Researcher: What surface of the target does this binder cover? The target is a molybdopterin-dependent oxidoreductase from an Actinomycetes bacterium, and the sequence shown may be one domain of it. The binder is a 91-residue minibinder.

Target sequence: MAELRALPATVGFGGWKNSLGNITAPREYRGAALQTLLDLVGGGSAVTVVASDGYRQDLSPDELRGLVATYRPNNGEPTDDIDGAVTPVVAYELRGGAVGQQEGGPLRIAFLSPSADQVTDSWLWVKFVSVIEVR
Starting binder sequence: MRLILGEEKRFNLTEEEILLIISIVEEFRRTRRRFPGVPLEEMLEIFREEVKARFSDPEIVEMVLSILNQADNSDNDSWKEFLLSQARPSQ

Co-folded model of the target and the binder:
């Protein structure tokens, strides 16, 4: 936890669209970029995100670069009309406070852009992150 | 290479407990699909009472609820492999 906060921070907005089509509107998160973590270990092209509940999710090289589908927050339709790039992070703050357990914290994966203009698929937003395995 | 960012917890689960957790997750997924208008938070509170009735250890209750919460994100079943790894060793 304290070590993540010592790394360069990414602050941005993100939300998700779940498998039922329900949208969680973008909210402001702070975290350490996944690419920063990869750089610390000498690089890598892909990761497996491991949650404390045993859930495992692979992220491809494209997904690590933020090259993921993006949707309009108000209706869930695909969009390319976003401000800047999407940056995947291990988020440790939500709206300036801790990421609560009901919010998938204390650490979760977030996909952030500079403005509140996109949501991404919910399966990308891994909750309860405990380990990053780098390949 | 593993970057350890949080706690790695160990649960000593019986085979019976593992099978029960699997069945609860499957029931949760079916219920979510049948009632898509019910918010996740409300559904999790409904299932909290069922889980508390089946498991007395609050750490196990919270682990099961976290699996349910995560299962809403994805049809990925990697949590099953984790549960099997938490079984009492037989070898």

Modeller: Two neighbouring areas. One is greasy: the target's Leu4, Leu37, Val41 and Val90 beside a strand running from Ser130 to Val134. The binder's first strand pairs with it through backbone hydrogen bonds. The other is more polar: the target's Asp53 to Gln57 and Ser122 to Phe128, met by the binder's helix 3, the loop after it and helix 4. Structures and outcomes here are all computed, none measured; the binding effects are plausible, but they remain predictions.

Researcher: The starting design is the first reference. The first step is Asn69Arg. Asn69, on helix 3, hydrogen-bonds to the target's Lys127 through both backbone and side chain, and packs against Lys127 and Phe128. Might the arginine variant be expected to bind more poorly?

Modeller: Yes, poorer binding is expected, so the reference stays. The model gives no reliable placement for the variant, so new contacts can't be read. Probably the positive arginine is unwelcome beside a positive lysine.

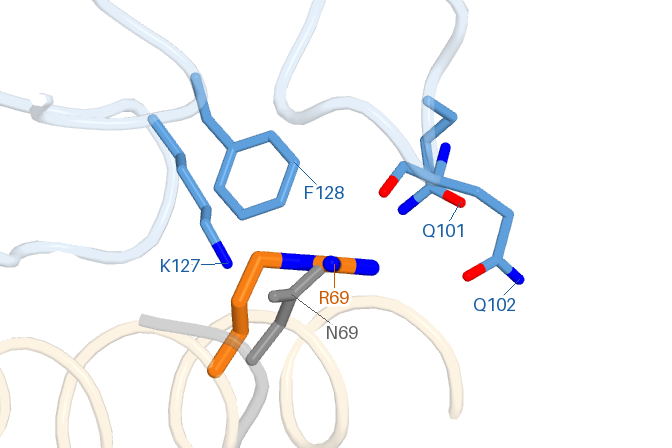
Asn69Arg near the target's Gln101, Gln102, Lys127 and Phe128, with the old side chain gray, the new one orange and target residues blue, the variant being laid onto the earlier design's pose. In every panel, a dashed line is a polar contact in that particular model; the discussion ignores those that don't recur across predictions.

Researcher: Next is Ser74Val, in the loop after helix 3. Ser74 hydrogen-bonds to the target's Tyr55 and touches Trp123. Does the valine variant still hold onto the target as well as before?

Modeller: No, it is predicted to hold on less well, and the reference is unchanged. Again the modelled pose is too uncertain to read. A likely factor is that valine's side chain cannot form the hydrogen bond to Tyr55.

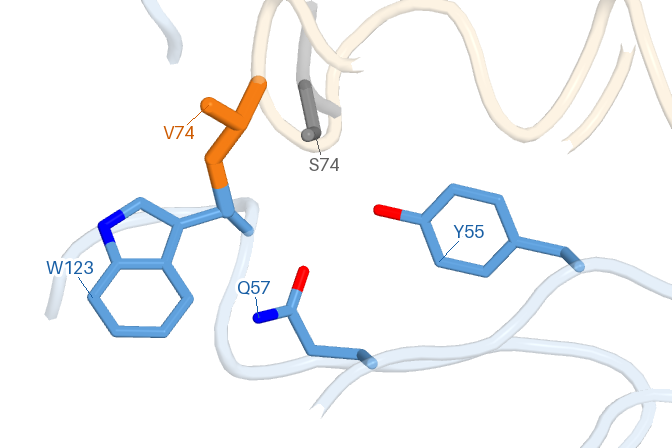
Ser74Val near the target's Tyr55, Gln57 and Trp123.

Researcher: Now Ala53Glu, on helix 2, where Ala53 has no steady contact with the target. What does it do to affinity?

Modeller: It lowers it, by prediction, and the substitution is not kept. The complex is not placed with confidence, and since the alanine touched nothing on the target, the contacts don't explain the loss.

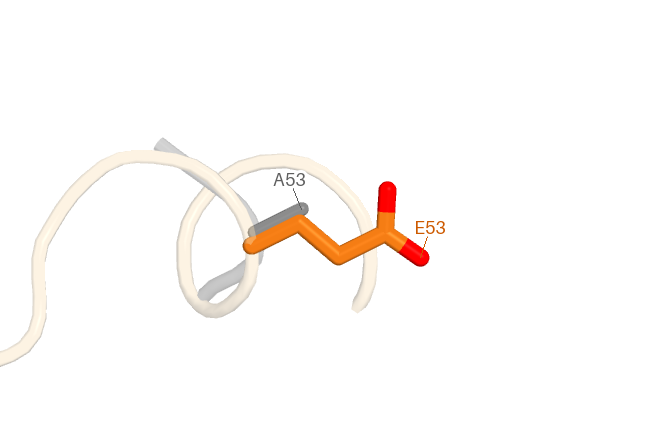
Ala53Glu laid onto the earlier design's pose, with no target residue close enough to be drawn.

Researcher: The next step is a pair on the first strand and the loop after it: Leu3Gln + Leu5Met. Leu3 packs against the target's Leu37, Val41 and Ile132; Leu5 packs against Leu4 and Val90. Both also make backbone hydrogen bonds, to Ile132 and Ser130. Compared with the reference, has binding improved?

Modeller: No, it is predicted to decline sharply, so the reference stands. No dependable pose emerges. Polar glutamine probably suits that greasy pocket badly, but the two substitutions came together and their shares can't be separated.

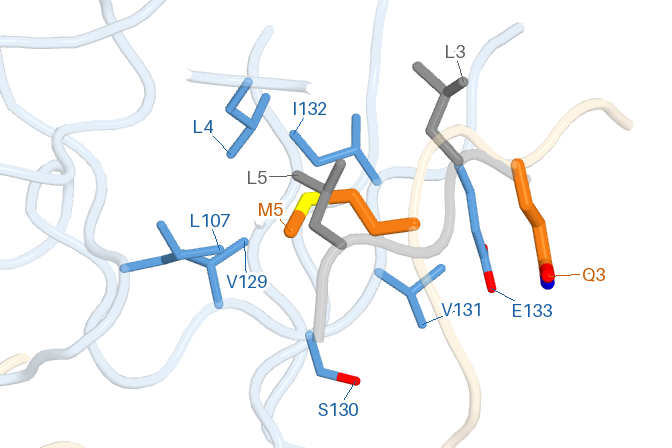
Leu3Gln + Leu5Met near the target's Leu4, Leu107, Val129, Ser130, Val131, Ile132 and Glu133.

Researcher: Ile67Met, on helix 3, comes next. Ile67 packs against the target's Asp53. Might the methionine variant bind more poorly?

Modeller: No; it should bind better, and it becomes the reference. Oddly, Met67 makes only slight contact with Asp53. Elsewhere, the backbone of the binder's Pro36 gains a hydrogen bond to the target's Asn22. Whether that accounts for the gain is unclear.

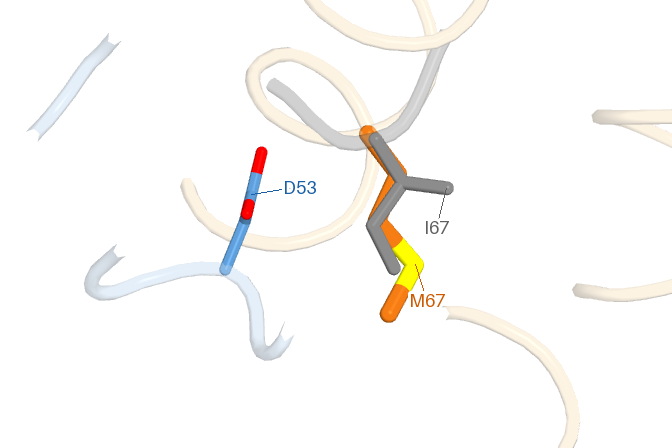
Ile67Met near the target's Asp53.

Researcher: Then Glu8Gln, in the loop after the first strand. Glu8 packs against the target's Val131. Does the glutamine variant hold on as well as the reference?

Modeller: No, much less well, according to the predictions, and Glu8 is retained. Gln8 gives up Val131 and hydrogen-bonds to the target's Ser130 instead. The substitution also removes a negative charge, but the contacts don't show why that would cost so much.

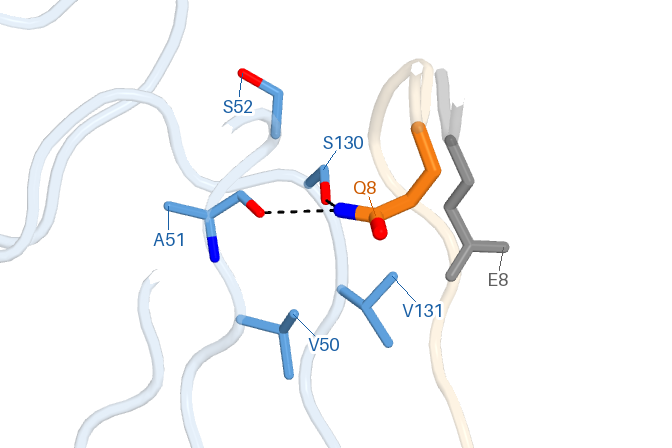
Glu8Gln near the target's Val50, Ala51, Ser52, Ser130 and Val131.

Researcher: Now Arg48Lys + Ser74Val. Arg48, on helix 2, makes only marginal contact with the target's Gln102, while Ser74 hydrogen-bonds to Tyr55. What does the pair do to affinity?

Modeller: It is expected to lower it greatly, so neither substitution is carried forward. Lys48 has no steady contact, and Val74 packs against Tyr55 without the hydrogen bond. Met67 now packs against Asp53, which evidently doesn't compensate. The lost hydrogen bond is a plausible cause, though this step alone can't assign blame.

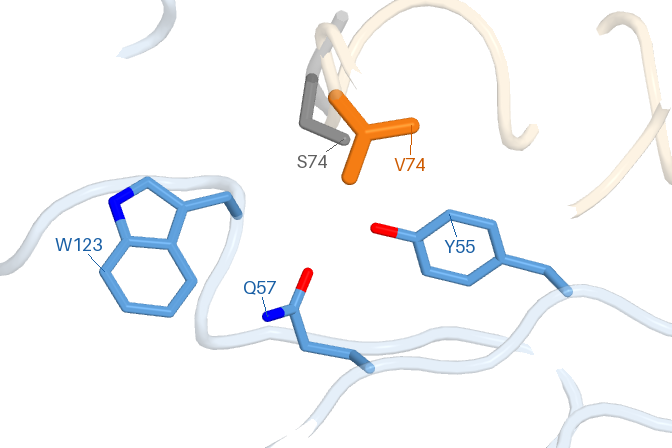
Ser74Val, from the step Arg48Lys + Ser74Val, near the target's Tyr55, Gln57 and Trp123.

Researcher: The next substitution is Gly6Met, in the loop after the first strand. Gly6 offers the target only a backbone hydrogen bond to Ser130. Set against the reference, is binding improved?

Modeller: Yes, the predictions say it has improved, and Met6 joins the reference. The backbone bond survives, and the new side chain packs against the target's Pro106, Leu107 and Ser130. That added greasy contact is the likely reason. Met67 also packs against Asp53 here, and the binder's Glu41 no longer sits close to the target's like-charged Glu103.

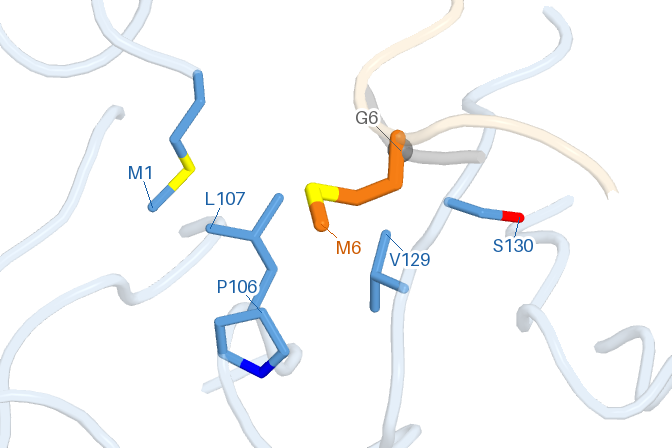
Gly6Met near the target's Met1, Pro106, Leu107, Val129 and Ser130.

Researcher: Then Gln70Phe + Ser78Gln. On helix 3, Gln70 hydrogen-bonds to the target's Asp53 and to the backbone of Lys127, and packs against Asp53, Tyr55 and Lys127. Ser78, on helix 4, packs against Arg56 and hydrogen-bonds to its backbone. Might this variant be the poorer binder?

Modeller: Yes, much poorer binding is expected, and the reference holds. The variant's pose can't be trusted in detail. Phenylalanine cannot replace glutamine's side-chain hydrogen bonds, which may matter, but the effect of Ser78Gln is not isolated.

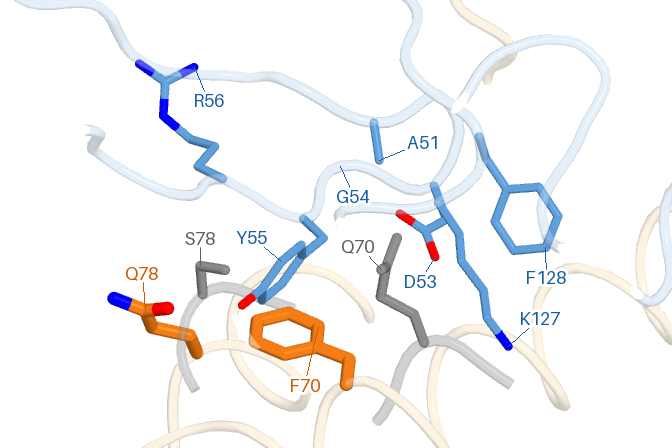
Gln70Phe + Ser78Gln near the target's Ala51, Asp53, Gly54, Tyr55, Arg56, Lys127 and Phe128.

Researcher: Here is Arg48Lys by itself. Arg48 still only grazes the target's Gln102. Does the lysine variant keep its hold?

Modeller: Yes, just as well, by prediction; being no better, it isn't adopted. Lys48 has no steady contact, and the binder's Asn73 loses a side-chain hydrogen bond to the backbone of Ser122. The positive charge is kept at a spot that contributes little. This makes Ser74Val the likelier culprit in the earlier pair, though the reference has changed since.

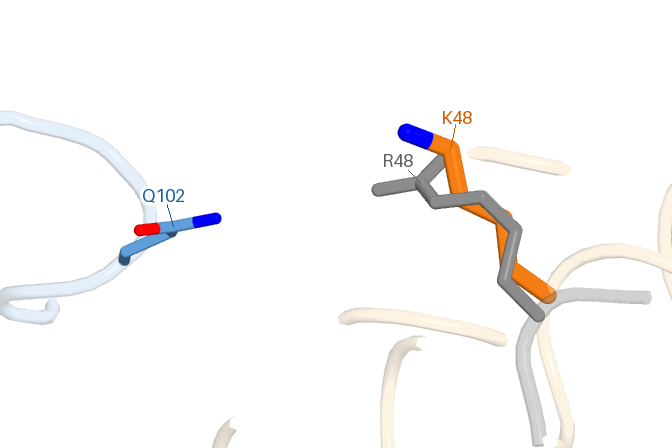
Arg48Lys near the target's Gln102.

Researcher: Gln70Leu is next, alone, at the same glutamine that bonds to the target's Asp53 and the backbone of Lys127. What happens to affinity?

Modeller: It should fall a long way, so Gln70 stays. The pose is again unreliable. Leucine is similar in size but has no polar group, so the loss probably reflects the missing hydrogen bonds.

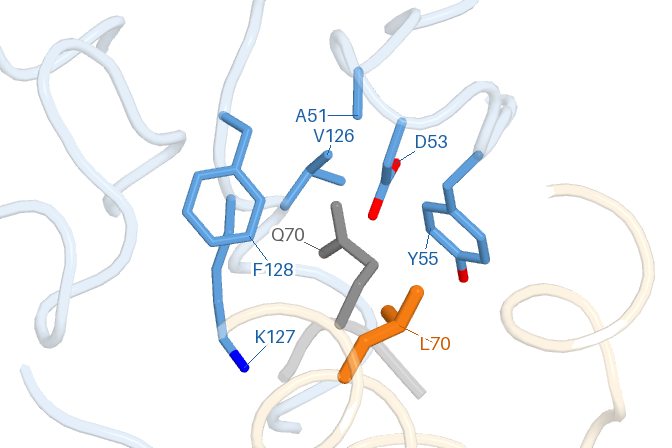
Gln70Leu near the target's Ala51, Asp53, Tyr55, Val126, Lys127 and Phe128.

Researcher: Back on the first strand, Leu3Met. Leu3 packs against the target's Leu37, Val41 and Ile132, with a backbone hydrogen bond to Ile132. Does methionine improve on the reference?

Modeller: No, predicted binding is on a par, and Leu3 remains. Met3 keeps the backbone bond and the packing against Leu37 and Val41, but not that against Ile132. Both side chains are greasy and of similar size, which probably explains the tie.

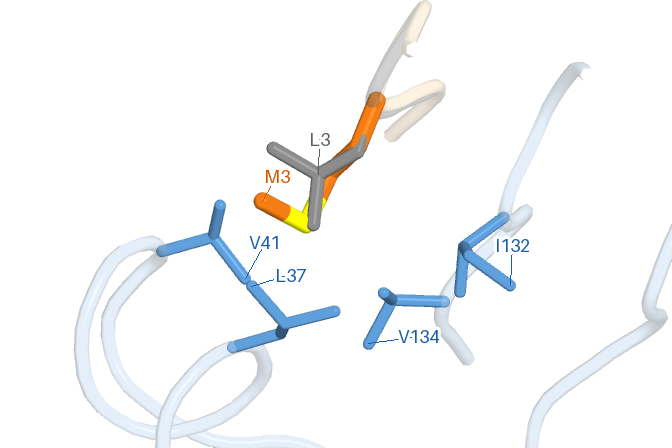
Leu3Met near the target's Leu37, Val41, Ile132 and Val134.

Researcher: And Leu3Ala, at that same position with those same contacts? Is weaker binding to be expected?

Modeller: Yes, far weaker, and the reference is unchanged. Ala3 keeps the backbone bond but loses all the side-chain packing; alanine is probably too small to fill the space. Nearby contacts shift too: Asn73 loses side-chain hydrogen bonds to the backbones of the target's Ser122 and Trp125.

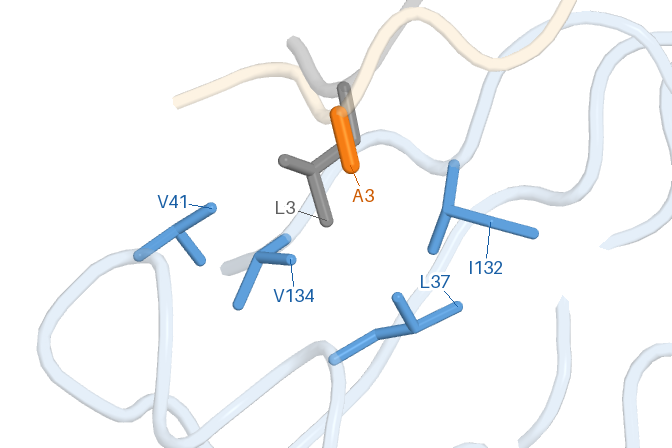
Leu3Ala near the target's Leu37, Val41, Ile132 and Val134.

Researcher: Now Asn73Asp + Trp79Tyr. Asn73, in the loop after helix 3, packs against the target's Ser122 and hydrogen-bonds to it through its backbone; its side chain bonds to the backbones of Ser122 and Trp125. Trp79, on helix 4, has no steady contact. Does the variant hold on as well?

Modeller: Yes, and even better, by prediction; the pair becomes the reference. Asp73 now hydrogen-bonds to the side chains of the target's Ser19 and Ser122 and to the backbone of Ser19, and packs against Asn18 and Ser19. Tyr79 still touches nothing. The new polar contacts at Asp73 are a reasonable explanation, but the substitutions were not separated.

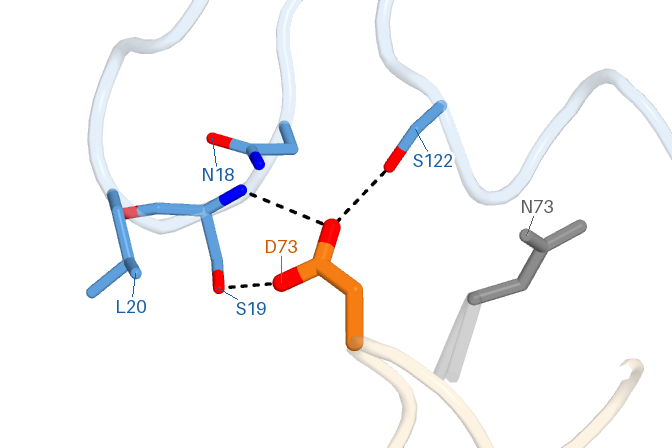
Asn73Asp, from the step Asn73Asp + Trp79Tyr, near the target's Asn18, Ser19, Leu20 and Ser122, with the old binder laid onto the new pose.

Researcher: Met67Phe follows, on helix 3, where Met67 packs against the target's Asp53. What does it do to affinity?

Modeller: It is predicted to reduce it severely, so Met67 stays. Phe67 still packs against Asp53, so the listed contacts don't explain the drop. The stiffer aromatic ring may simply fit less well.

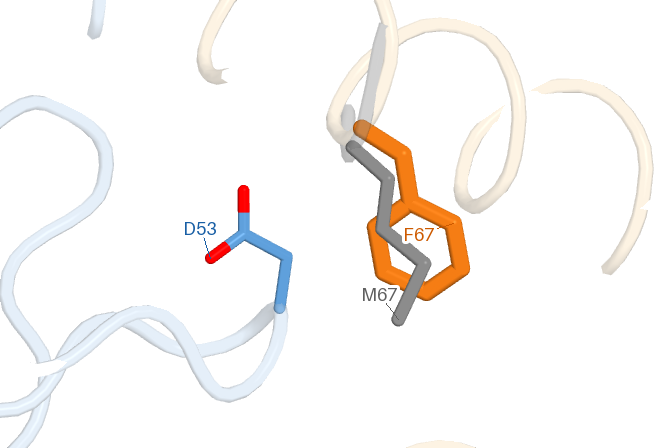
Met67Phe near the target's Asp53.

Researcher: Next, Arg2Leu + Leu5Asp. Arg2 forms a salt bridge with the target's Glu133 and packs against it and Val131, although the target's like-charged Arg56 is near. Leu5 packs against Leu4, Val90 and Leu107, with a backbone bond to Ser130. Is this any improvement on the reference?

Modeller: No, binding is expected to decline heavily, and neither substitution is kept. The pose is not dependable. The step removes a salt bridge and puts a charge among greasy residues; either could hurt, and their shares are unknown.

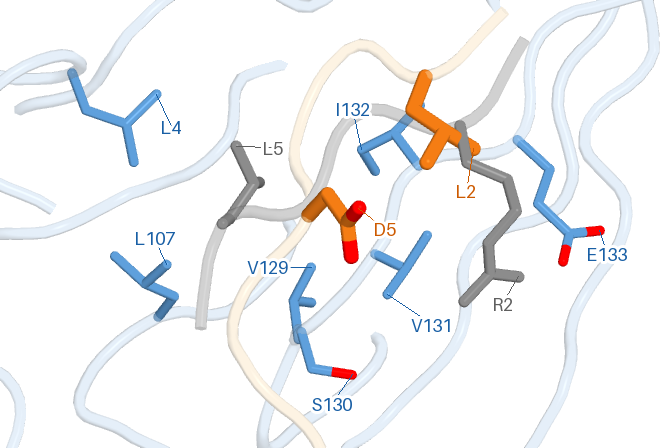
Arg2Leu + Leu5Asp near the target's Leu4, Leu107, Val129, Ser130, Val131, Ile132 and Glu133, with the variant laid onto the earlier design's pose.

Researcher: Then Arg2Met + Asn76His. Arg2 has the same salt bridge to Glu133. Asn76, in the loop before helix 4, packs against the target's Tyr55 and hydrogen-bonds to the backbone of Arg56. Should we expect poorer binding?

Modeller: Yes, much poorer, and the reference stands. No trustworthy pose is available. Methionine cannot form the salt bridge, a probable contributor, but the histidine's part remains unresolved.

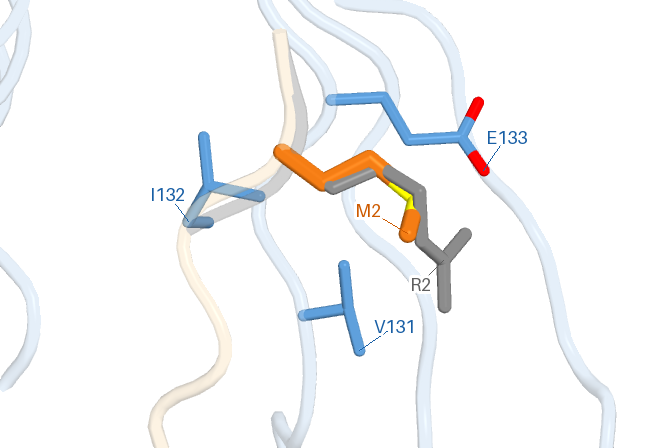
Arg2Met, from the step Arg2Met + Asn76His, near the target's Val131, Ile132 and Glu133.

Researcher: Glu27Arg is on helix 1, where Glu27 has no steady contact with the target. Is the hold as good as before?

Modeller: Yes, the predictions put it level with the reference, which is retained. Arg27 makes no steady contact either. Even a reversed charge seems to matter little this far from the interface.

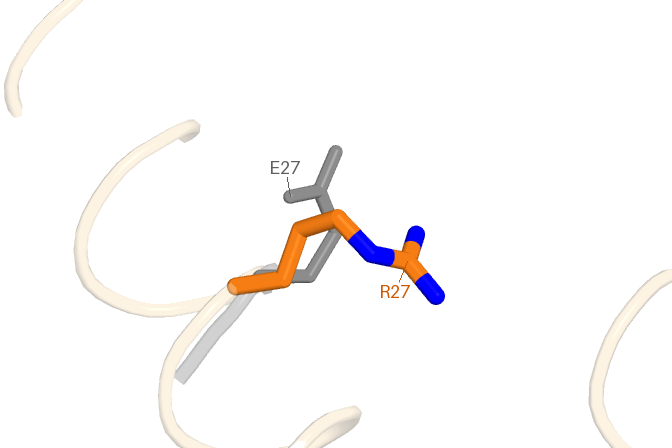
Glu27Arg, with no target residue close enough to be drawn.

Researcher: And Asn76Ala, alone? Asn76 packs against the target's Tyr55 and hydrogen-bonds to the backbone of Arg56. How does affinity respond?

Modeller: It is predicted to drop steeply, so Asn76 stays. Ala76 has no steady contact: both the packing and the hydrogen bond are gone, which likely explains much of the loss. Asp73 gains a salt bridge with the target's Lys127 but loses its contacts with Asn18 and the backbone of Ser19.

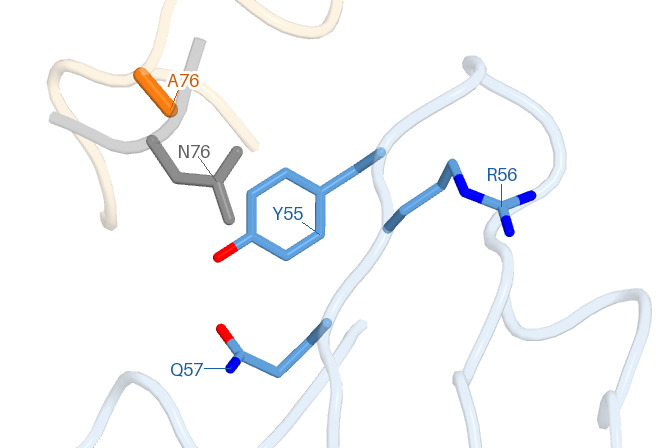
Asn76Ala near the target's Tyr55, Arg56 and Gln57.

Researcher: Which design is best overall, then?

Modeller: The reference set by Asn73Asp + Trp79Tyr, which also carries Ile67Met and Gly6Met. It is predicted to bind far better than the starting design, with a confidently modelled interface.

Best binder sequence: MRLILMEEKRFNLTEEEILLIISIVEEFRRTRRRFPGVPLEEMLEIFREEVKARFSDPEIVEMVLSMLNQADDSDNDSYKEFLLSQARPSQ

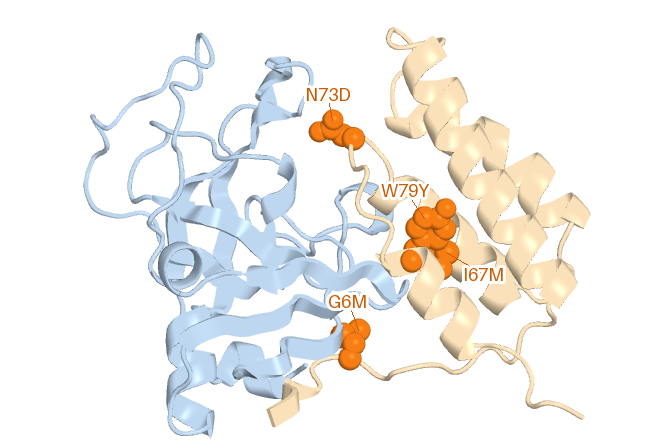
The whole complex, with the target pale blue, the binder pale orange and the side chains that differ from the start shown as orange spheres.

Researcher: What does this target want from a binder?

Modeller: On the greasy side, the predictions favor a sizeable, flexible, greasy side chain at position 3: leucine and methionine tie, while alanine is far worse. Methionine at position 6 is favored over glycine, adding contact with the target's Pro106 and Leu107. Leu5 and Arg2 look worth keeping, for packing and for the salt bridge to Glu133, but each was changed only alongside another residue. Glu8 is favored over glutamine, for reasons the contacts leave open.

On the polar side, the predictions favor side chains that can hydrogen-bond: Gln70 to Asp53 and the backbone of Lys127, Ser74 to Tyr55, and Asn76 to the backbone of Arg56. Greasy replacements at 70 and 74, and alanine at 76, all fare worse. Asn69 is preferred to arginine beside Lys127. Asp73 looks promising near Ser19 and Ser122, though it arrived with Tyr79. At position 67, methionine is preferred to both isoleucine and phenylalanine.

Away from the interface, positions 27 and 48 tolerate the changes tried, but Ala53Glu is a caution: a residue that touches nothing on the target can still matter. What the predictions advise against is trimming the greasy contacts, burying polar or charged groups among them, or trading away the hydrogen bonds on the polar side.